The target was a ferritin-like domain-containing protein from Anaerococcus.

Target sequence: MNKEQLIQALQAIVSGLSNQAEMHMFQGKIFEDQEFTKLAEKYTDHAAEEREFQRRFIQRIFDLGGEVSLEAREPISLYKDPIDFIKADYEISKEGLTGIKDLTSSAISDHTTYDLLKEYYADEEDDMLWSESQLELAEKIGKENWLYAQL

Starting minibinder sequence: QPMSFQAKPFLKLYLKAKQDVEESEKSGKVSEEDLEEQKAFARALKGFLKAALKQQKFNDENAEEQERRQ

A model of the two together, with the target as the first chain:
């Protein structure tokens, strides 16, 4: 992998983070409107973390001598049901983590990019594990009890 | 279904990365370490492509469900 290919991959991640951060912010507000305060805080925090990583990836692109672009994106379908959203988000997180892991491995000779990708992986893994635990809890105590716990 | 804006750049990068691996294997001029980095890069792009396509699938399914409830 050469430097130009790395910059292109980082740009694609930056564009994906725009989608993820917007989706999580909007979902957080939807959950807040439904009075699910714990869910609202969780996804609002996810969105903030994603924006922070996006800023760090943008700076890394500049430090590598690259440029960034602001790209078009599709409408995002939002969810009313918290469990339906968490299931979809969880499945996407699992796939995304394998990509981050392999990109990290491919960047091992670029110590600064490698370290940034490792931090990003750890953050995304924590999010995925949280989603998994909530889906398991909802199965154990039932959806109505789980929703009550999210007030 | 048309491919999403998020998936398209990963597909383009993946096809190029896959071609680079094939050319490096064929040439035999690339070290084992450099070849493994190229392969890892191709795998990463494939993983991000799959994630983007899964997001598109879930977006489409959710939108269809909302229409059916109307």

All structures and outcomes below were computed, and none has been tested by experiment.

## Mutant 1: G47E/N62Y

The G47E/N62Y variant was predicted to lose affinity relative to the starting design, which remained the template, the best design so far. Binder Gly47 had only grazed the target, whereas Glu47 packed against target Thr98 and Gly99 and brought its negative charge near target Glu95, a possible source of repulsion. Binder Tyr62 traded the hydrogen bonds of Asn62 to target Ser77 and the Leu78 backbone for one to the target's Lys80 backbone.

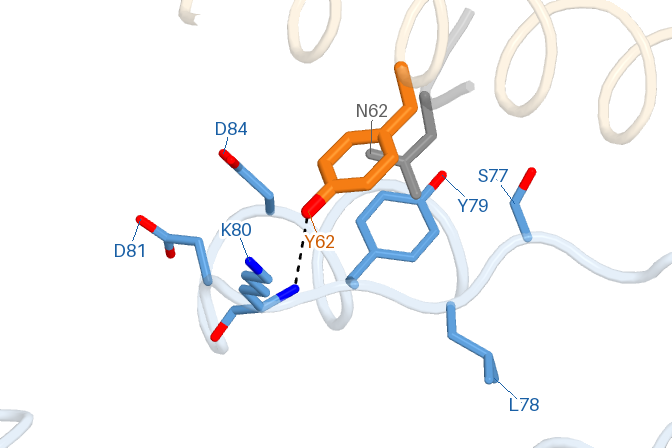
N62Y beside target Ser77, Leu78, Tyr79 and Lys80, with the old side chain gray, the new one orange and target residues blue. Throughout, dashed lines are the polar contacts of just the one model drawn; the text counts only contacts that most of the models share.

## Mutant 2: E37S/K54P

With E37S/K54P in place, the binder was expected to bind far worse than the template. Binder Glu37 had made only glancing contact, but Lys54 had lain against target Glu91 and Ile92 and formed a salt bridge with target Glu95. The mutant could not be placed reliably on the target. Proline lacks a backbone amide hydrogen and may have disrupted the binder's second helix.

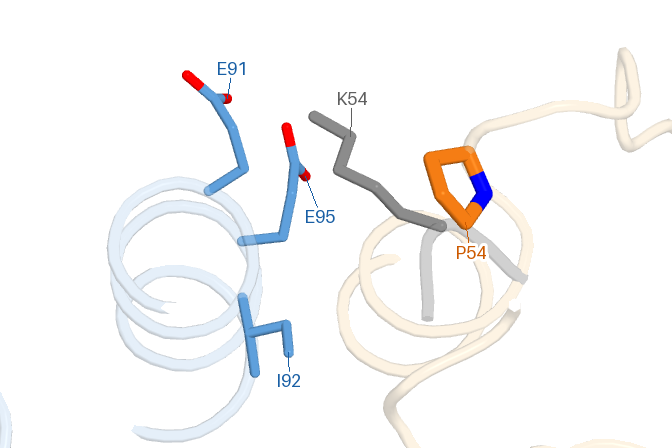
K54P with target Glu91, Ile92 and Glu95.

## Mutant 3: A40S/A44W

Swapping in A40S/A44W left a far weaker predicted binder. Binder Ser40 rested on target Ser105 and Ser106, as alanine had. Binder Trp44 kept the contacts of Ala44 with target Gly99, Asp102 and Leu103 and also reached target Ala9 and Ala12. However, the binder shifted, and its Phe5 lost hold of the target loop from Ala72 to Glu74. The indole ring was probably too bulky for the original fit.

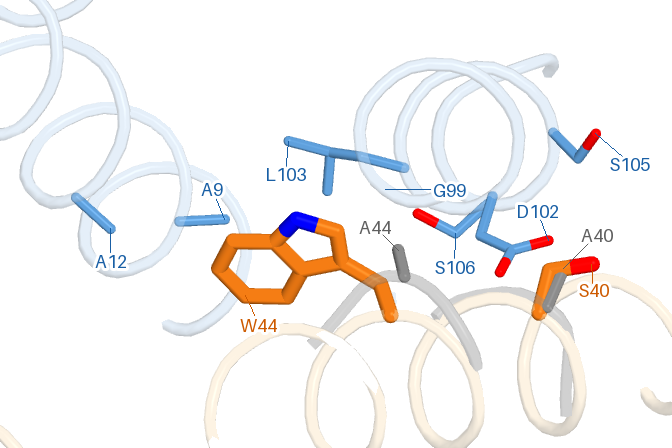
A40S/A44W among target Ala9, Ala12, Gly99, Asp102, Leu103, Ser105 and Ser106.

## Mutant 4: A40H/A44E

If A40H/A44E were made, the prediction suggested, binding would be severely compromised. Both binder alanines had sat close against the target helix running from Gly99 to Ser106. No dependable complex emerged for the mutant, so crowding by the larger side chains, or repulsion between binder Glu44 and target Asp102, could only be inferred.

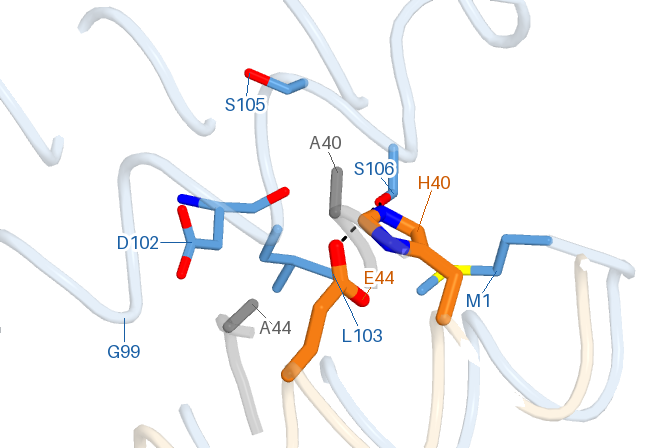
A40H/A44E near target Gly99, Asp102, Leu103, Ser105 and Ser106.

## Mutant 5: Q6R/L13R

The Q6R/L13R variant was predicted to bind far less avidly than the template. Binder Gln6 had hydrogen-bonded to target Asn19, and binder Leu13 had leaned on target Gln8. Long, charged arginines may have fitted poorly at these neutral spots, although the mutant's placement was too uncertain to show it.

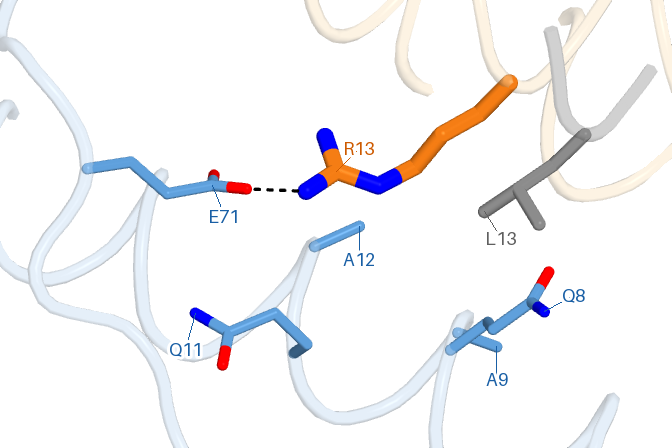
L13R beside target Gln8, Ala9, Gln11 and Ala12.

## Mutant 6: F48Y/K50Q

For F48Y/K50Q, the computed binding outlook was strongly negative. Binder Phe48 had nestled among target Ile13, Gly99, Ile100 and Leu103, while binder Lys50 had touched target Glu95. The mutant had no trustworthy binding mode. Burying a tyrosine hydroxyl in that nonpolar patch could have been costly, as could removing a positive charge beside the glutamate.

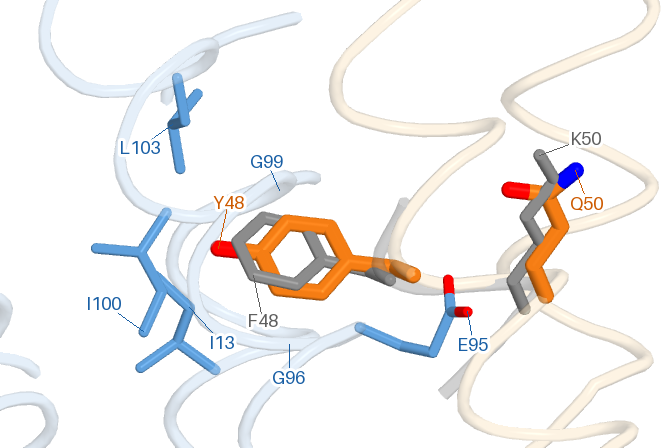
F48Y/K50Q with target Ile13, Glu95, Gly99, Ile100 and Leu103.

## Mutant 7: F10I/L13K

The F10I/L13K variant was predicted to lose a great deal of affinity. In the binder's first helix, Phe10 had covered target Ala12 and Leu13 had met target Gln8. The new contacts could not be established. Replacing a flat ring with a branched side chain, and a leucine with a charged one, may have spoiled this packing face.

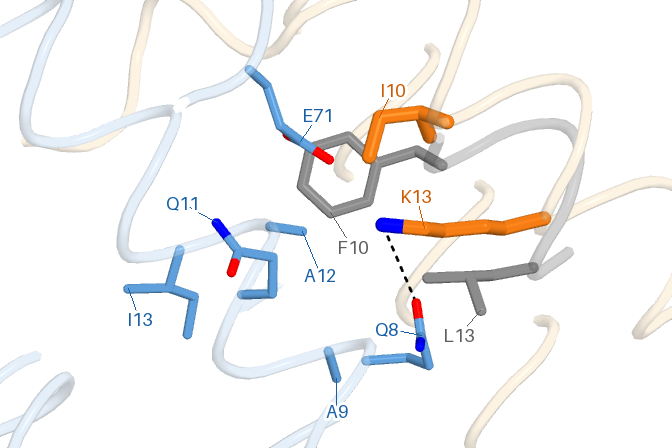
F10I/L13K facing target Gln8, Ala9, Ala12 and Ile13.

## Mutant 8: F5Y/F41A

With F5Y/F41A in place, modelled binding was far worse. Binder Phe5 had lain along target Ala72, Arg73 and Glu74, and binder Phe41 had spanned target Met1, Gln5, Ala9, Leu103 and Ser106. No convincing arrangement was found for the mutant. Alanine could hardly have filled the space left by Phe41, though the added hydroxyl at position 5 may also have mattered.

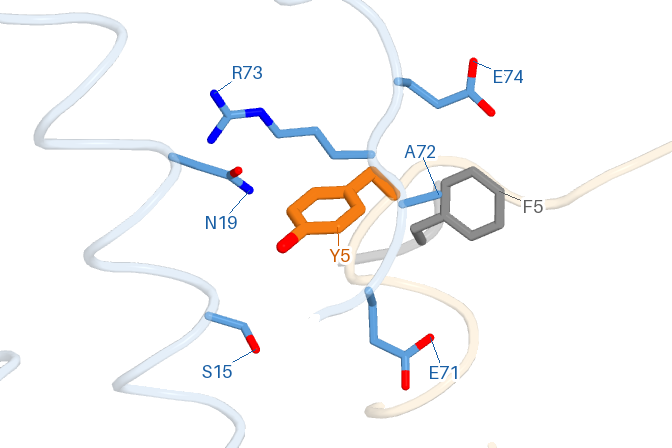
F5Y beside target Asn19, Ala72, Arg73 and Glu74.

## Mutant 9: Q6M/Q55F

Swapping in Q6M/Q55F was expected to leave a weaker binder. Binder Met6 touched target Gly16 but gave up the hydrogen bond from Gln6 to target Asn19. Binder Phe55 retained the contact of Gln55 with target Ile92 and added target Met23 and Ile76. The extra nonpolar packing apparently did not make up for losing the glutamines.

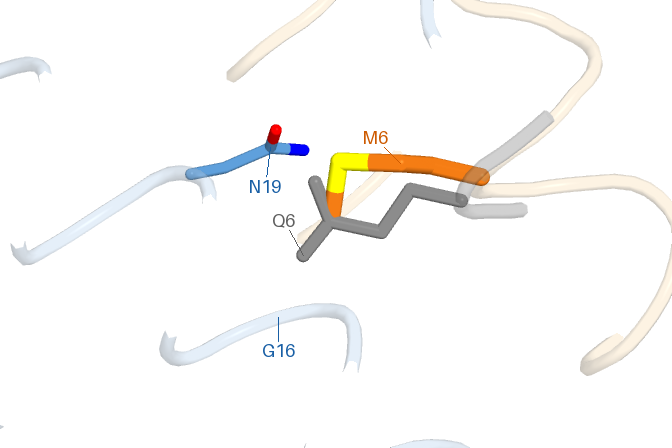
Q6M with target Gly16 and Asn19.

## Mutant 10: Q6D/Q55M

If Q6D/Q55M were made, binding would be expected to suffer greatly. Binder Asp6 lost the hydrogen bond to target Asn19 and placed a negative charge near target Glu74. Repulsion may explain why neighboring binder Phe5 left the target's Ala72 to Glu74 loop for Asn19. Binder Met55 simply touched target Ile92, as glutamine had.

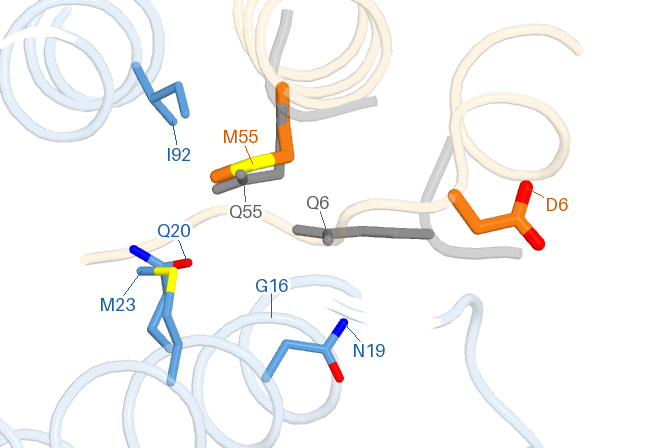
Q6D/Q55M near target Gly16, Asn19, Gln20, Met23 and Ile92.

## Mutant 11: F5G/F58L

The F5G/F58L variant was computed to bind far less avidly than the template. Binder Gly5 only brushed target Glu74, without the loop packing or backbone hydrogen bond of Phe5. Binder Leu58 still met target Ala88 and Ile92 but, unlike Phe58, missed Glu91. The salt bridge from binder Lys54 to target Glu95 also disappeared. Either ring may have helped to seat the binder.

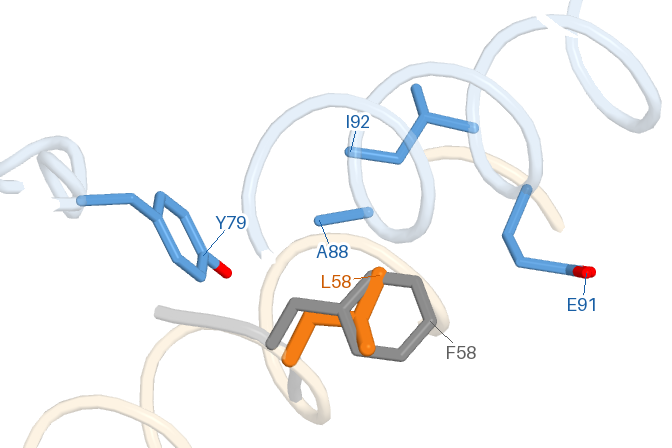
F58L among target Tyr79, Ala88, Glu91 and Ile92.

## Mutant 12: A40R/F48R

The predicted outlook for A40R/F48R was very poor. Arginines replaced both the binder's small Ala40, beside target Ser105 and Ser106, and its Phe48, against target Ile13, Ile100 and Leu103. The complex was too uncertain to interpret, but a charge in that hydrophobic patch was a plausible liability, in line with the earlier mutant carrying Tyr48.

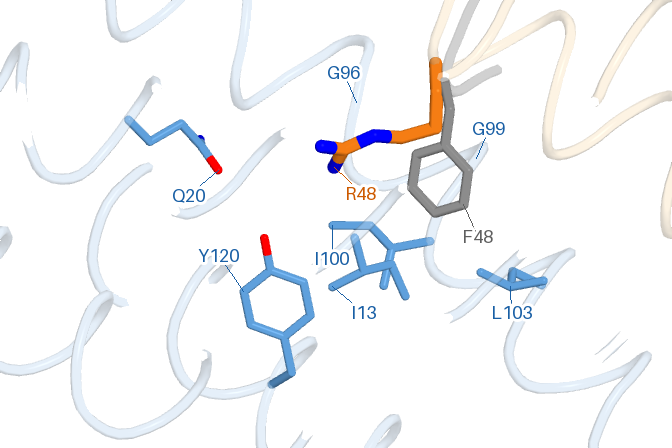
F48R with target Ile13, Gly99, Ile100 and Leu103.

## Mutant 13: K50M/K54R

The K50M/K54R variant showed a large predicted loss of affinity. Binder Met50 scarcely reached target Glu95, against which Lys50 had rested. Binder Arg54 preserved both the packing against target Glu91 and Ile92 and the salt bridge to Glu95. These modest contact changes did not explain the size of the loss.

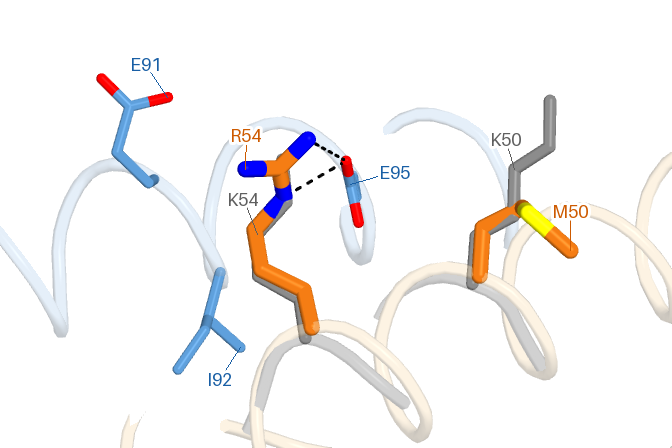
K50M/K54R facing target Glu91, Ile92 and Glu95.

## Mutant 14: K54R/N59Y

With K54R/N59Y in place, the binder was predicted to bind far worse. Binder Arg54 kept the salt bridge to target Glu95 but lost contact with target Ile92. Binder Tyr59 extended beyond target Ser77, the partner of Asn59, to Pro75 and Ile76, while binder Asn62 slipped off target Tyr79. Both Arg54 mutants fared badly, which cast suspicion on arginine, although neither tested it alone.

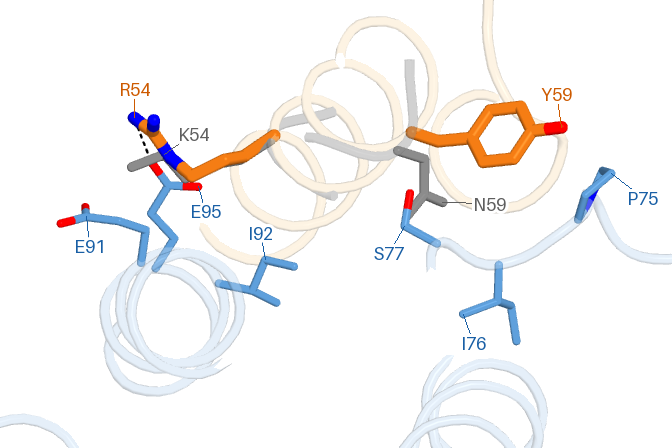
K54R/N59Y with target Pro75, Ile76, Ser77, Glu91, Ile92 and Glu95.

## Mutant 15: D20S/N62H

Swapping in D20S/N62H weakened predicted binding, so the starting design was still the template. Binder Ser20 lacked the hydrogen bond that Asp20 had made to target Gln5. Binder His62 kept most contacts of Asn62 but not its hydrogen bond to target Ser77. These losses may have outweighed a new bond from binder Asn59 to the target's Pro75 backbone.

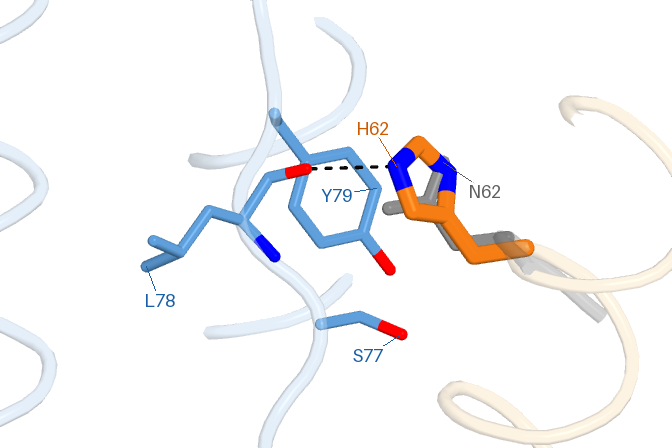
N62H beside target Ser77, Leu78 and Tyr79.

## Mutant 16: K12R/K54L

If K12R/K54L were made, the prediction indicated, binding would be greatly improved, and this mutant became the template. Binder position 12 had no steady target contact as either lysine or arginine. Binder Leu54 gave up the salt bridge to target Glu95 but still lay against target Glu91 and Ile92. Binder Asn59 gained packing on target Ile76 and hydrogen bonds to target Ser77 and the Pro75 backbone.

Leucine favors helices and may have suited the nonpolar surface of target Ile92 better than lysine, arginine or proline did. An indirect contribution from Arg12 could not be excluded.

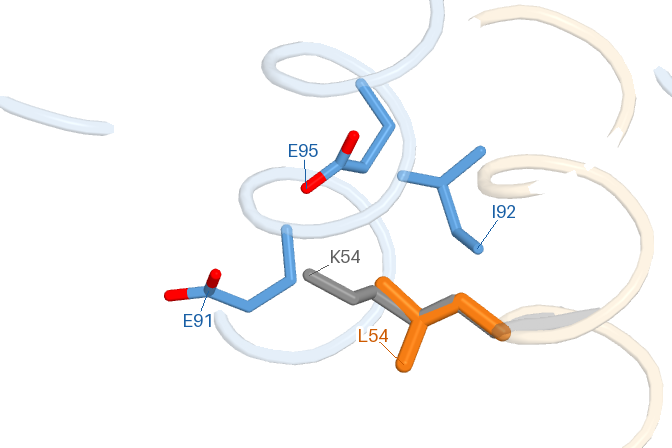
K54L with target Glu91, Ile92 and Glu95.

## Mutant 17: F48W/Q55M

The F48W/Q55M variant was expected to bind far less avidly than the new template. Binder Trp48 stayed on target Ile13, Gly99 and Ile100 but lost Leu103, while binder Met55 kept the contact with target Ile92. Hydrogen bonds from binder Phe5 to target Glu74 and from binder Asn59 to target Ser77 vanished, perhaps because the larger ring disturbed the wider fit.

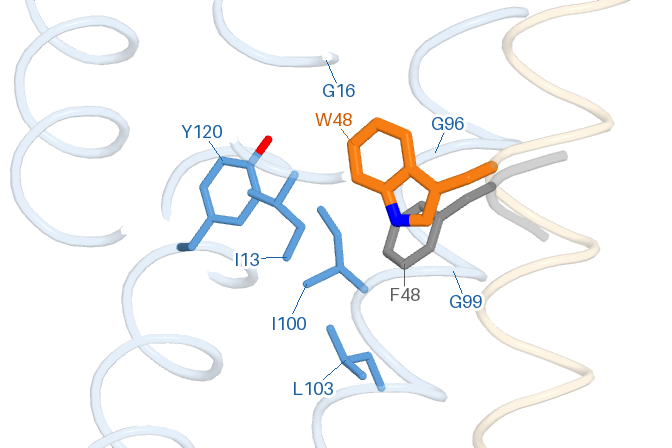
F48W among target Ile13, Gly99, Ile100 and Leu103.

## Mutant 18: A44G/N62L

For A44G/N62L, the computed binding outlook was positive, and both swaps joined the template. Binder Gly44 only skimmed target Asp102 and Leu103, where Ala44 had packed. Binder Leu62 replaced the hydrogen bonds of Asn62 with packing along target Ser77, Leu78 and Tyr79. Binder Gln6, Phe10 and Leu13 gained contacts with target Gly16, Ile13 and Ala9, respectively.

Glycine may have let the helices settle closer, and leucine may have fitted the target loop better than tyrosine or histidine had. Neither swap was tested separately.

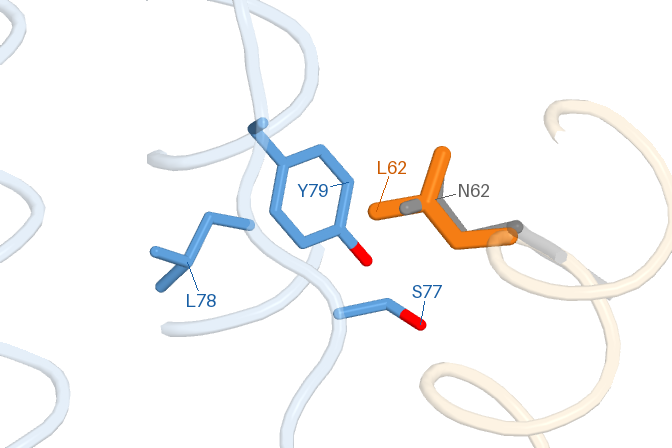
N62L beside target Ser77, Leu78 and Tyr79.

## What the target wanted

The best design carried K12R/A44G/K54L/N62L and was predicted to bind far better than the starting design.

Final sequence: QPMSFQAKPFLRLYLKAKQDVEESEKSGKVSEEDLEEQKAFARGLKGFLKAALLQQKFNDELAEEQERRQ

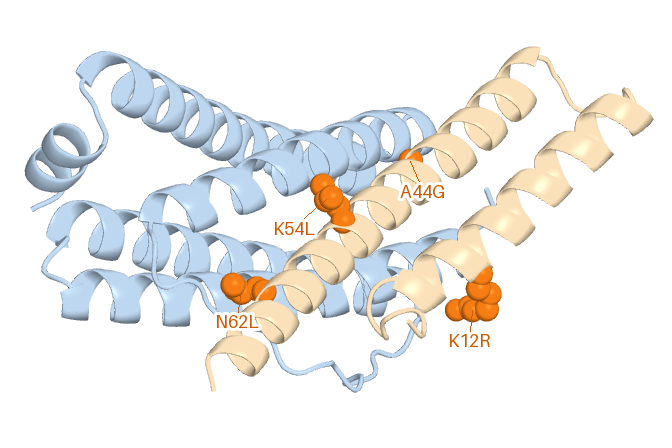
The final complex, with the target pale blue, the binder pale orange and the side chains that differ from the start as orange spheres.

Because every mutant carried two swaps, preferences at single positions remained inferences. The predictions favored keeping the binder's phenylalanines: Phe41 and Phe48 in the patch around target Ala9, Ile13 and Leu103, Phe10 on target Ala12, Phe58 on target Ala88 and Ile92, and Phe5 along the target's Ala72 to Glu74 loop. They favored small residues at binder positions 40 and 44, and leucine at 54 and 62, facing target Ile92 and Tyr79, respectively. Around this packing, the best design retained polar links from binder Gln6, Asp20, Arg43, Gln55 and Asn59 to target Asn19, Gln5, Asp102, Gln20 and Ser77, in that order.

The predictions disfavored designs with bulk at binder position 44, a larger or more polar residue at 48, a positive charge at 13, or proline or arginine at 54. They also went against new acidic side chains at binder positions 6, 44 and 47, near the target's Glu74, Asp102 and Glu95.